Antibody Fv designs against a Neisseria KilA-N domain-containing protein

A helical glutamate stands out at this site on the target, a KilA-N domain-containing protein from Neisseria: two loops of the starting antibody converge on it. All structures and shifts in binding described here come from computation, and none has been checked by experiment.

Target sequence (possibly one domain of the protein): MNQVQSFNFGNIAVSFREDGYLNATQIAAHFGKLPKDYLKTEQTQQYISALAESLSERTKILTDENQLVIVKKGNSKNFTQGTWLHPKLAIHFARWLDPKFAVWCDEQIEALLNGKVSDGPAAKTTA

Starting Fv: VH: EVQLVESGPALVKPTQTLTLTCSFSGFSLSTFNVRISWIRQPPGKALEWLALIIGWDDDNYITYSSSLKTRLTISKDTSKSQVVLTMTNMDPVDTATYYCARTSSSGGYSTGNFDLWGRGTLVTVSS VL: QPVLTQPPSASGTPGQRVTISCSGSSSNILSNYVSWYQQVPGTAPKLLIYGDFRKPSGVPDRFSGSKSATSASLAISGLQSEDEADYYCAAPVNSGSRGAVFGGGTKLTVL

Structure prediction before any mutation:
Amino acid sequence: MNQVQSFNFGNIAVSFREDGYLNATQIAAHFGKLPKDYLKTEQTQQYISALAESLSERTKILTDENQLVIVKKGNSKNFTQGTWLHPKLAIHFARWLDPKFAVWCDEQIEALLNGKVSDGPAAKTTA
Amino acid sequence: EVQLVESGPALVKPTQTLTLTCSFSGFSLSTFNVRISWIRQPPGKALEWLALIIGWDDDNYITYSSSLKTRLTISKDTSKSQVVLTMTNMDPVDTATYYCARTSSSGGYSTGNFDLWGRGTLVTVSS
Amino acid sequence: QPVLTQPPSASGTPGQRVTISCSGSSSNILSNYVSWYQQVPGTAPKLLIYGDFRKPSGVPDRFSGSKSATSASLAISGLQSEDEADYYCAAPVNSGSRGAVFGGGTKLTVL
Repeated sequence: MNQVQSFNFGNIAVSFREDGYLNATQIAAHFGKLPKDYLKTEQTQQYISALAESLSERTKILTDENQLVIVKKGNSKNFTQGTWLHPKLAIHFARWLDPKFAVWCDEQIEALLNGKVSDGPAAKTTA
Repeated sequence: EVQLVESGPALVKPTQTLTLTCSFSGFSLSTFNVRISWIRQPPGKALEWLALIIGWDDDNYITYSSSLKTRLTISKDTSKSQVVLTMTNMDPVDTATYYCARTSSSGGYSTGNFDLWGRGTLVTVSS
Repeated sequence: QPVLTQPPSASGTPGQRVTISCSGSSSNILSNYVSWYQQVPGTAPKLLIYGDFRKPSGVPDRFSGSKSATSASLAISGLQSEDEADYYCAAPVNSGSRGAVFGGGTKLTVL
């Protein structure tokens, strides 16, 4: 049901699902980093736990940590291969990567969740 | 049909190395942040946490009890749905029921809460 | 010595409310979530309470958990004979730790 869309951060294609999940593998590689290096840190593990708690309290339905990080080894209708991050975790990940990417990523997630981009992000690209 | 089953020797001689296997079904270590712990309980005494492994990629993320870490090694075999604990230089004080347990990932409470336990296996250490 | 201290025993009669305490420190109970386990003799422990006060599916409403500062409490209201068991609290070893520590256990007797 959730389609994957690609948006440009400069000349780099960055994949999102319609519900705002970010493919962290592609963009991490651009910065010479791996999503697992972000995910394994104690700070990130504390953040994932706090986010799951916050979402559980807000929705009154327990959120598993495996819903916040999805590791996909093959392509499918809902996911391209890679590590996919929940929108709120994606924002935290992007700050770990790079401040400019973090601001850009937040704008794309907001647009996807509000449904405001009818023609896709290529129309907004200056280059 | 989610379960864990411990297996290993019932009797070990002092100084020998104990090897215990936790076989599980109904869930996968490939899922993000699935955690397996080993916990022991000497007869008539309290529970003692020993080690934890988190496995969702090629790397192992492992934590040991600080008092026992020089004697413990934990590993996984995802293809067999198994986690293995070894404990060196066994002594009669190590006589206990050994449990494997899954750490819950629900609701952001993934450290310190064990939502699924095996039946345990009694290991007696005597000459 | 266990880092978390529980009374070694507790008792009550059917219908009573019984509480079991778990005393710790700022690095475990205050800074982290507490869980509670019921262990019927001869069986594996079963999760009763997590996240200080939350109950998994299937745990009766008469069980409740609470926490104040460095102390946690398990309460059993409307005590029943089947509640006779050992009870353990647990918490992470320190803030953000992946490890755990258990209390010494409390043997609950239903009179």

Numbering is sequential along each chain. Antibody residues carry VH or VL, and unprefixed residues belong to the target. That glutamate, E65, meets VH N33, VH R35 and VH S105. Beside it, VH F32 rests against L39, I48, N66 and V69, while CDR-H3 follows the L62–D64 stretch. Each design is made from, and compared with, the parent: the best design so far.

1. Per the model, VH T31A with VH Y61E probably impairs recognition severely. In the parent, VH T31 in CDR-H1 lies against N66 and VH Y61 in CDR-H2 against K40. Both substitutions remove packing surface, and although glutamate might pair with K40, no reliable pose emerges. Either could be responsible.

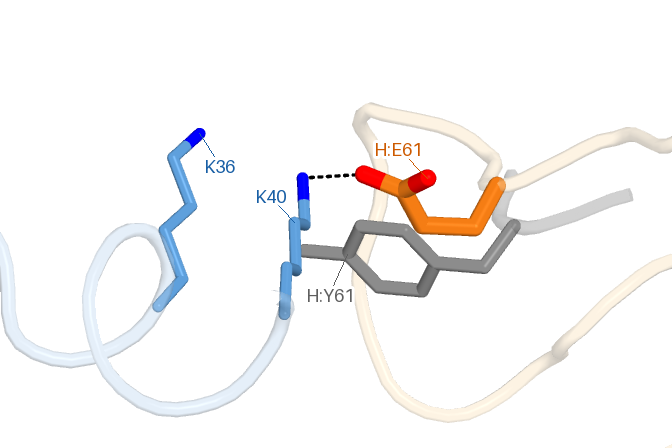
VH Y61E with target K36 and K40; close-ups show the old side chain in gray, the new one in orange and target residues in blue. In every panel, a dashed line is a polar contact in that particular model; only those that persist from model to model count as bonds in the text.

2. VH G107K with VL R98G is a large predicted regression from the parent. VH G107 in CDR-H3 makes a main-chain hydrogen bond with T63, and VL R98 in CDR-L3 a salt bridge with E42. Lysine may crowd a close backbone approach, while glycine cannot keep the ion pair. The model cannot place this design with confidence.

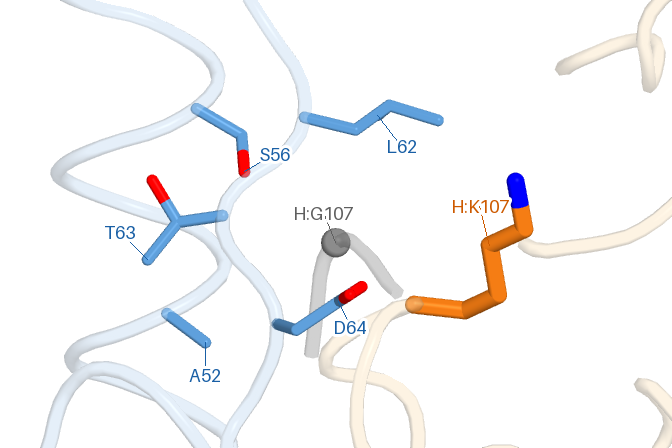
VH G107K laid onto the parent's pose, with target A52, S56, L62, T63 and D64.

3. VH Y109K with VL K55R versus the parent: about equivalent in predicted binding. VH Y109 packs against E53, whereas the lysine hydrogen-bonds to S49 through its backbone. VL position 55 in CDR-L2 has no lasting contact either way. VH S105 gains a bond to D64, but the VH D59–K36, VH Y61–K40 and VH G108–S49 contacts go. Gains and losses may cancel, and the parent stays.

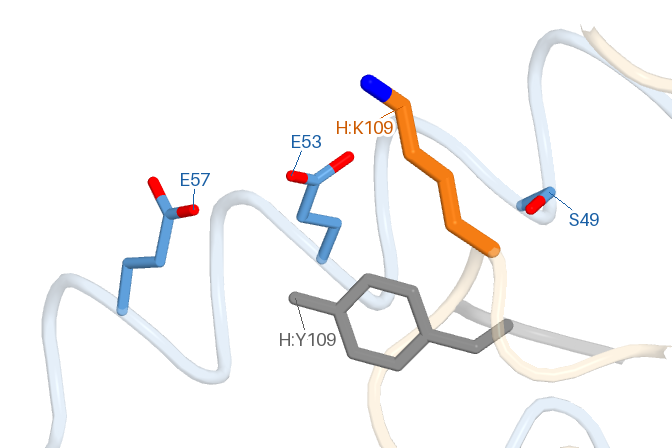
VH Y109K with target S49, E53 and E57.

4. The model suggests that VH D59E with VL G96D enhances recognition. VH D59 in CDR-H2 forms a salt bridge with K36; glutamate keeps it and also packs against the lysine, plausibly through its extra methylene. VL position 96 only grazes E42 and Q46, before and after. VH D57 gains a salt bridge with K73 and VH S105 a bond to D64, while VH Y61–K40 and VH Y109–E53 packing is lost. Neither substitution is isolated, and both enter the parent.

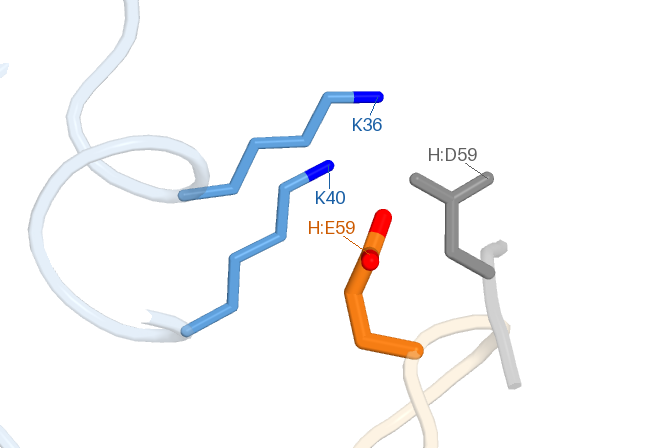
VH D59E with target K36 and K40.

5. For VH S106K with VH G107Y, the prediction is a steep regression. VH S106 sits against L62 and hydrogen-bonds to D64, next to the VH G107–T63 backbone bond. Two bulky side chains probably do not fit where CDR-H3 runs so close to the target, and no dependable pose remains.

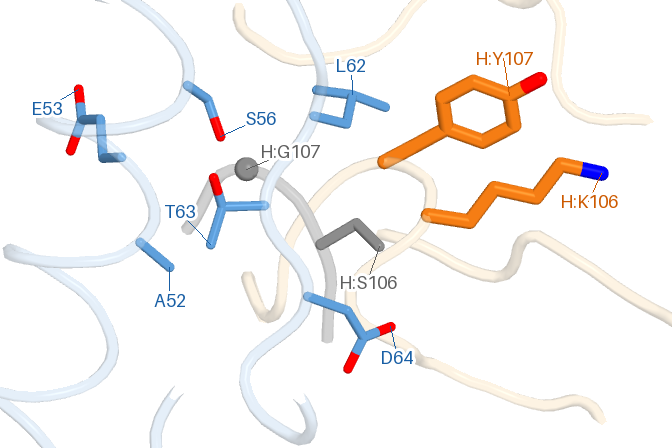
VH S106K and VH G107Y laid onto the parent's pose, with target A52, E53, S56, L62, T63 and D64.

6. VH N33G with VH Y109R, against the parent: expected to be far weaker. The amide of VH N33 hydrogen-bonds to both Q45 and E65, which a glycine has no side chain to do. VH Y109 only brushes S49 in this parent. No convincing complex forms, and the lost amide seems the likelier cause.

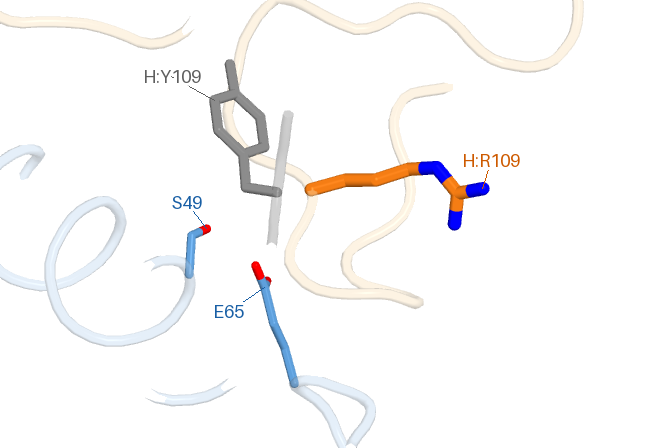
VH Y109R with target S49 and E65.

7. Per the model, VH Y61H with VH S105K probably weakens recognition greatly. VH Y61 here hydrogen-bonds to E42, which the shorter histidine may not reach. VH S105 bonds to D64, lies against E65 and pairs with its backbone. Lysine suits those acids in charge but may be too long for the space. The pose becomes uncertain.

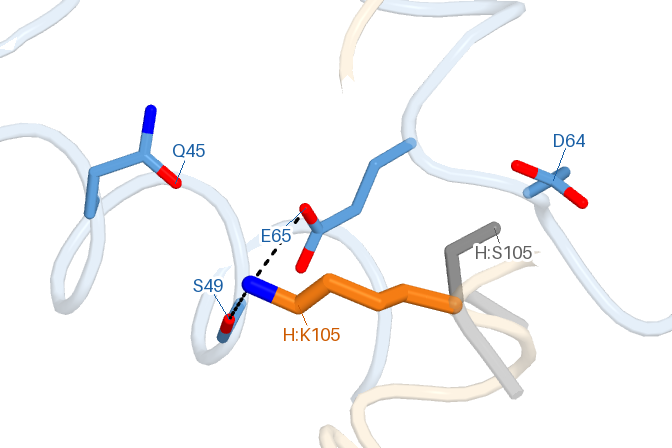
VH S105K with target Q45, S49, D64 and E65.

8. VL Y33E with VL R54S falls far behind the parent in the prediction. VL Y33 in CDR-L1 packs against and hydrogen-bonds to E53, and VL R54 in CDR-L2 forms a salt bridge with E57. Adding an acid and removing a base opposite two glutamates probably creates repulsion, and the model settles on no pose.

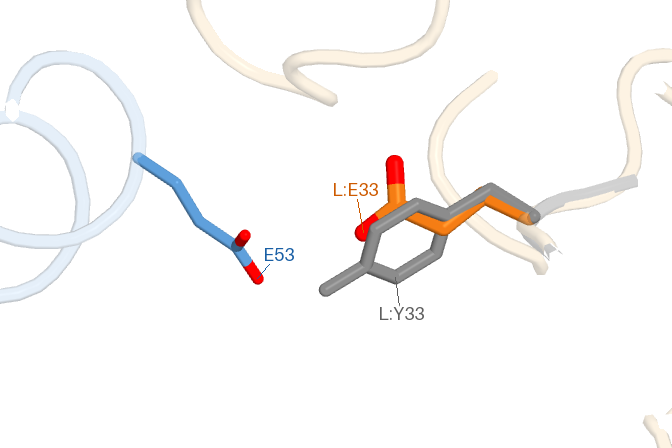
VL Y33E laid onto the parent's pose, with target E53.

9. VH N33R with VH S110N versus the parent: much weaker, as modelled. VH S110 in CDR-H3 hardly reaches S49, whereas VH N33 holds Q45 and E65. Arginine could in principle pair with E65, yet no trustworthy pose appears. With glycine also faring badly, the position may need asparagine's particular size and bonding geometry.

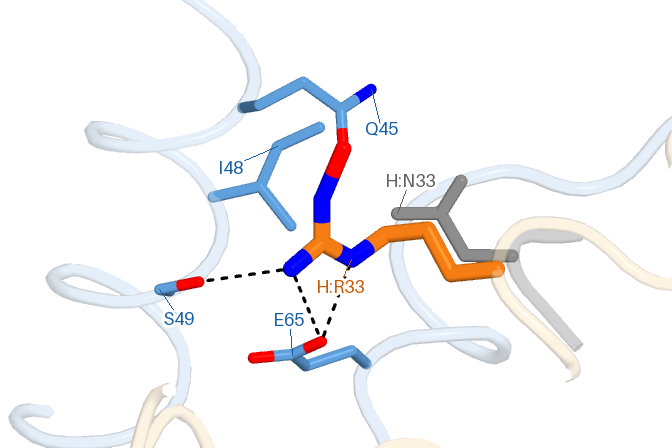
VH N33R with target Q45, I48, S49 and E65.

10. By the model, VH E59D with VH Y109R probably impairs recognition. The restored aspartate touches K36 but loses the salt bridge, consistent with its shorter reach. Arginine turns a marginal S49 contact into a backbone hydrogen bond. The pose survives with this arginine, which points further to VH N33G as the trouble in design 6.

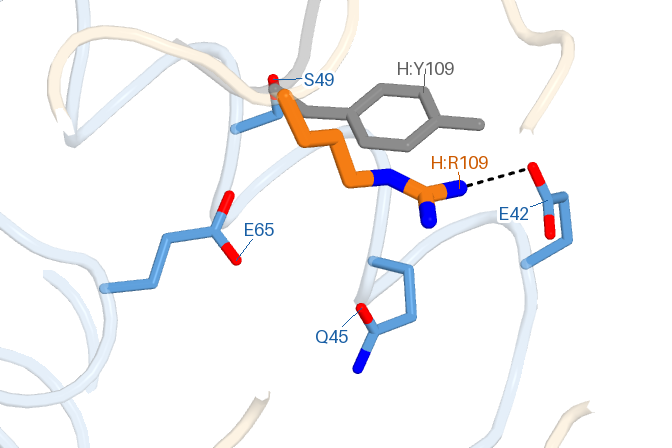
VH Y109R with target E42, Q45, S49 and E65.

11. VH Y109K with VL Y33R is a predicted improvement on the parent. The lysine packs against S49 and bonds to it through its backbone, where tyrosine only grazed it. VL R33 trades tyrosine's E53 contacts for salt bridges with both E53 and E57. VL R54 gives up E57 and settles against L62, and VH S105 loses its backbone-to-backbone bond with E65. Design 3 carried the same lysine without benefit, so the arginine's charge is the likelier source, though the backgrounds differ. Both substitutions enter the parent.

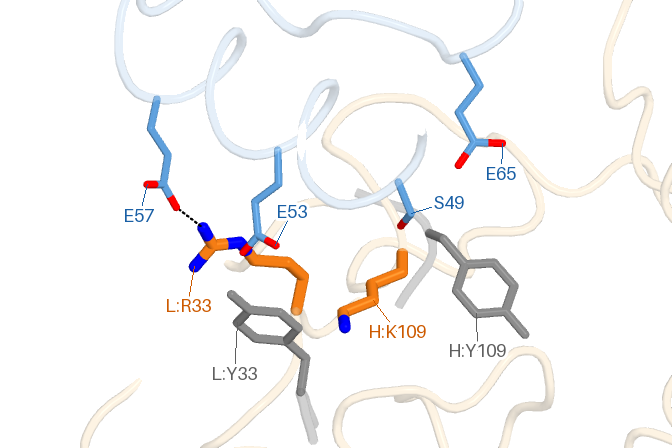
VH Y109K and VL Y33R with target S49, E53, E57 and E65.

12. VH N33R with VH R35S, against the parent: far weaker in predicted binding. These CDR-H1 residues supply hydrogen bonds to Q45 and E65 and a salt bridge with E65, respectively. Moving the arginine two positions preserves net charge but apparently not the geometry, and the model finds no credible pose.

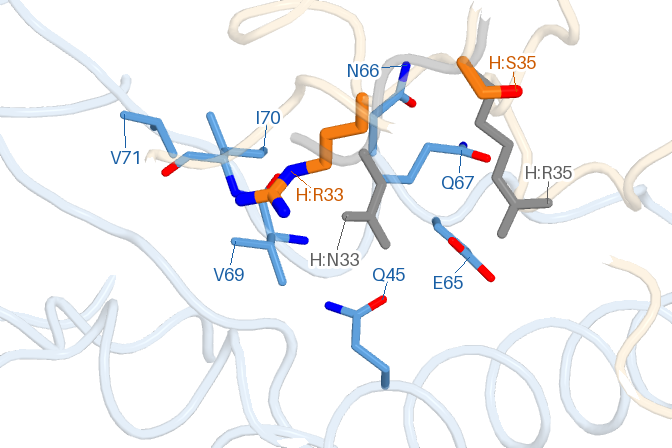
VH N33R and VH R35S laid onto the parent's pose, with target Q45, E65, N66, Q67, V69, I70 and V71.

13. Per the model, VH Y61K with VH S106L probably harms recognition badly. VH Y61 is only just in reach of E42, and the lysine instead bonds to the K40 backbone. Leucine packs against L62 and D64 but lacks serine's hydrogen bond to D64. VH K109–S49 packing and the VL R33–E57 bridge also disappear. Covering an acid with a hydrophobic group may be costly, as may putting lysine near K40.

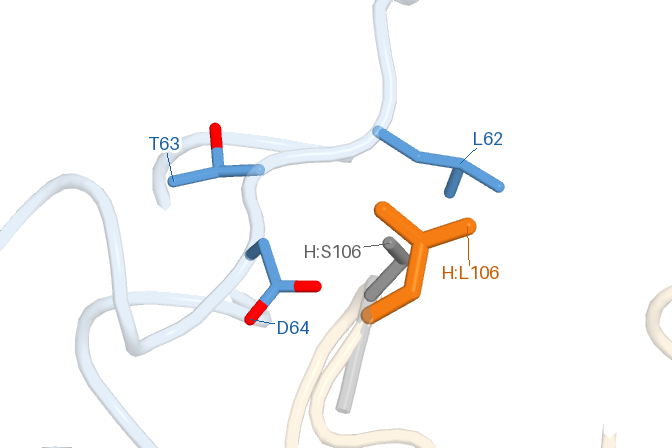
VH S106L with target L62, T63 and D64.

14. VH Y61K with VH G108K marks a large computed regression. VH K61 skims K40 rather than E42. VH G108 lies lightly against S49, A52, E53 and T63, but its replacement finds no steady partner. The pose shifts, perhaps for lack of room. New contacts (VH F32–E65 packing, VH D58–K36 and VH E59–K40 bridges) apparently cannot offset losing VH R35–E65, VH D57–K73 and VH S105–D64.

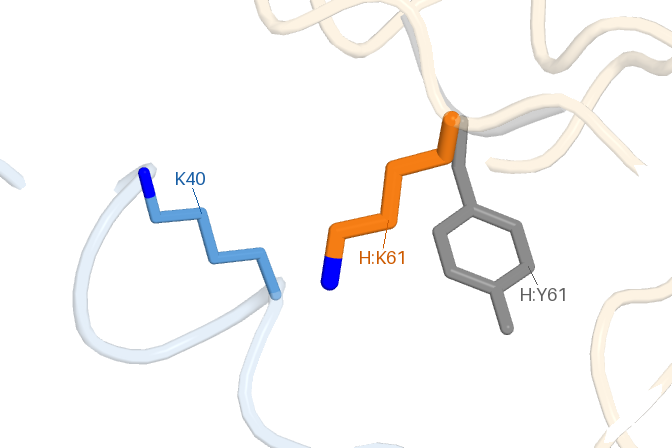
VH Y61K with target K40, the parent laid onto the new pose.

15. VH S106G with VH G108N versus the parent: predicted to be much weaker. Glycine gives up L62 and D64 for a backbone bond to E65. Asparagine leaves the surface around S49 to pack against and hydrogen-bond with E42. VH S105 gains a bond to E65, but the pose moves and sheds the same three contacts as in design 14, suggesting that these help hold the favored orientation.

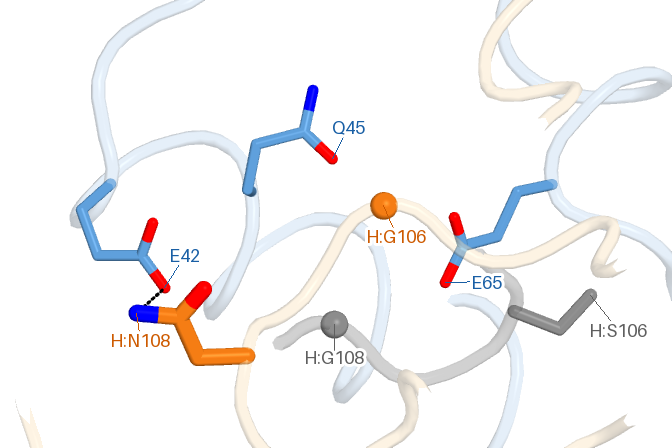
VH S106G and VH G108N with target E42, Q45 and E65, the parent laid onto the new pose.

The best overall is design 11, carrying VH D59E, VH Y109K, VL Y33R and VL G96D. Its predicted binding is far better than that of the starting Fv, and its modelled interface is moderately confident.

Final Fv: VH: EVQLVESGPALVKPTQTLTLTCSFSGFSLSTFNVRISWIRQPPGKALEWLALIIGWDDENYITYSSSLKTRLTISKDTSKSQVVLTMTNMDPVDTATYYCARTSSSGGKSTGNFDLWGRGTLVTVSS VL: QPVLTQPPSASGTPGQRVTISCSGSSSNILSNRVSWYQQVPGTAPKLLIYGDFRKPSGVPDRFSGSKSATSASLAISGLQSEDEADYYCAAPVNSDSRGAVFGGGTKLTVL

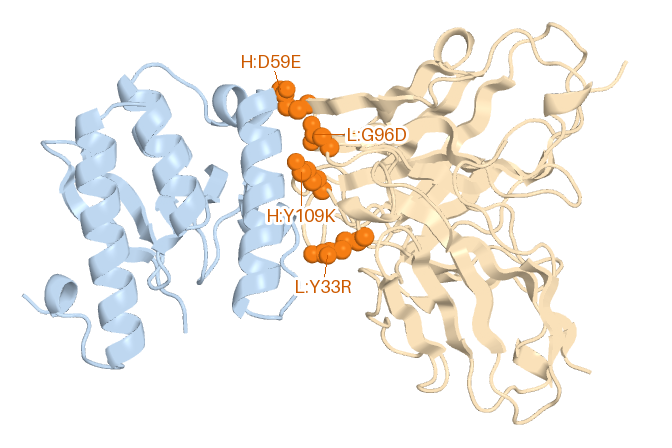
The whole final complex, with the target pale blue, the binder pale orange and side chains that differ from the start as orange spheres.

What this target wants, judging from paired substitutions, is a close polar fit around E65. The predictions favor asparagine at VH 33 for Q45 and E65, arginine at VH 35 for E65, and small residues across VH 105–108: serines for D64, then glycines where the loop passes T63. The aromatic VH F32 and VH W56 cover the patch around L39 throughout the favored designs, though neither is varied.

At the edges, the predictions favor complementary charge: arginine at VL 33 for E53 and E57, and an acid at VH 57 for K73. Glutamate at VH 59 accompanies a gain, but its K36 bridge is not a steady feature of the final model. VH 109 accepts lysine. They disfavor replacing VH N33, adding bulk at VH 105–108, placing an acid opposite E53, and gaining peripheral contacts at the expense of the E65 salt bridge.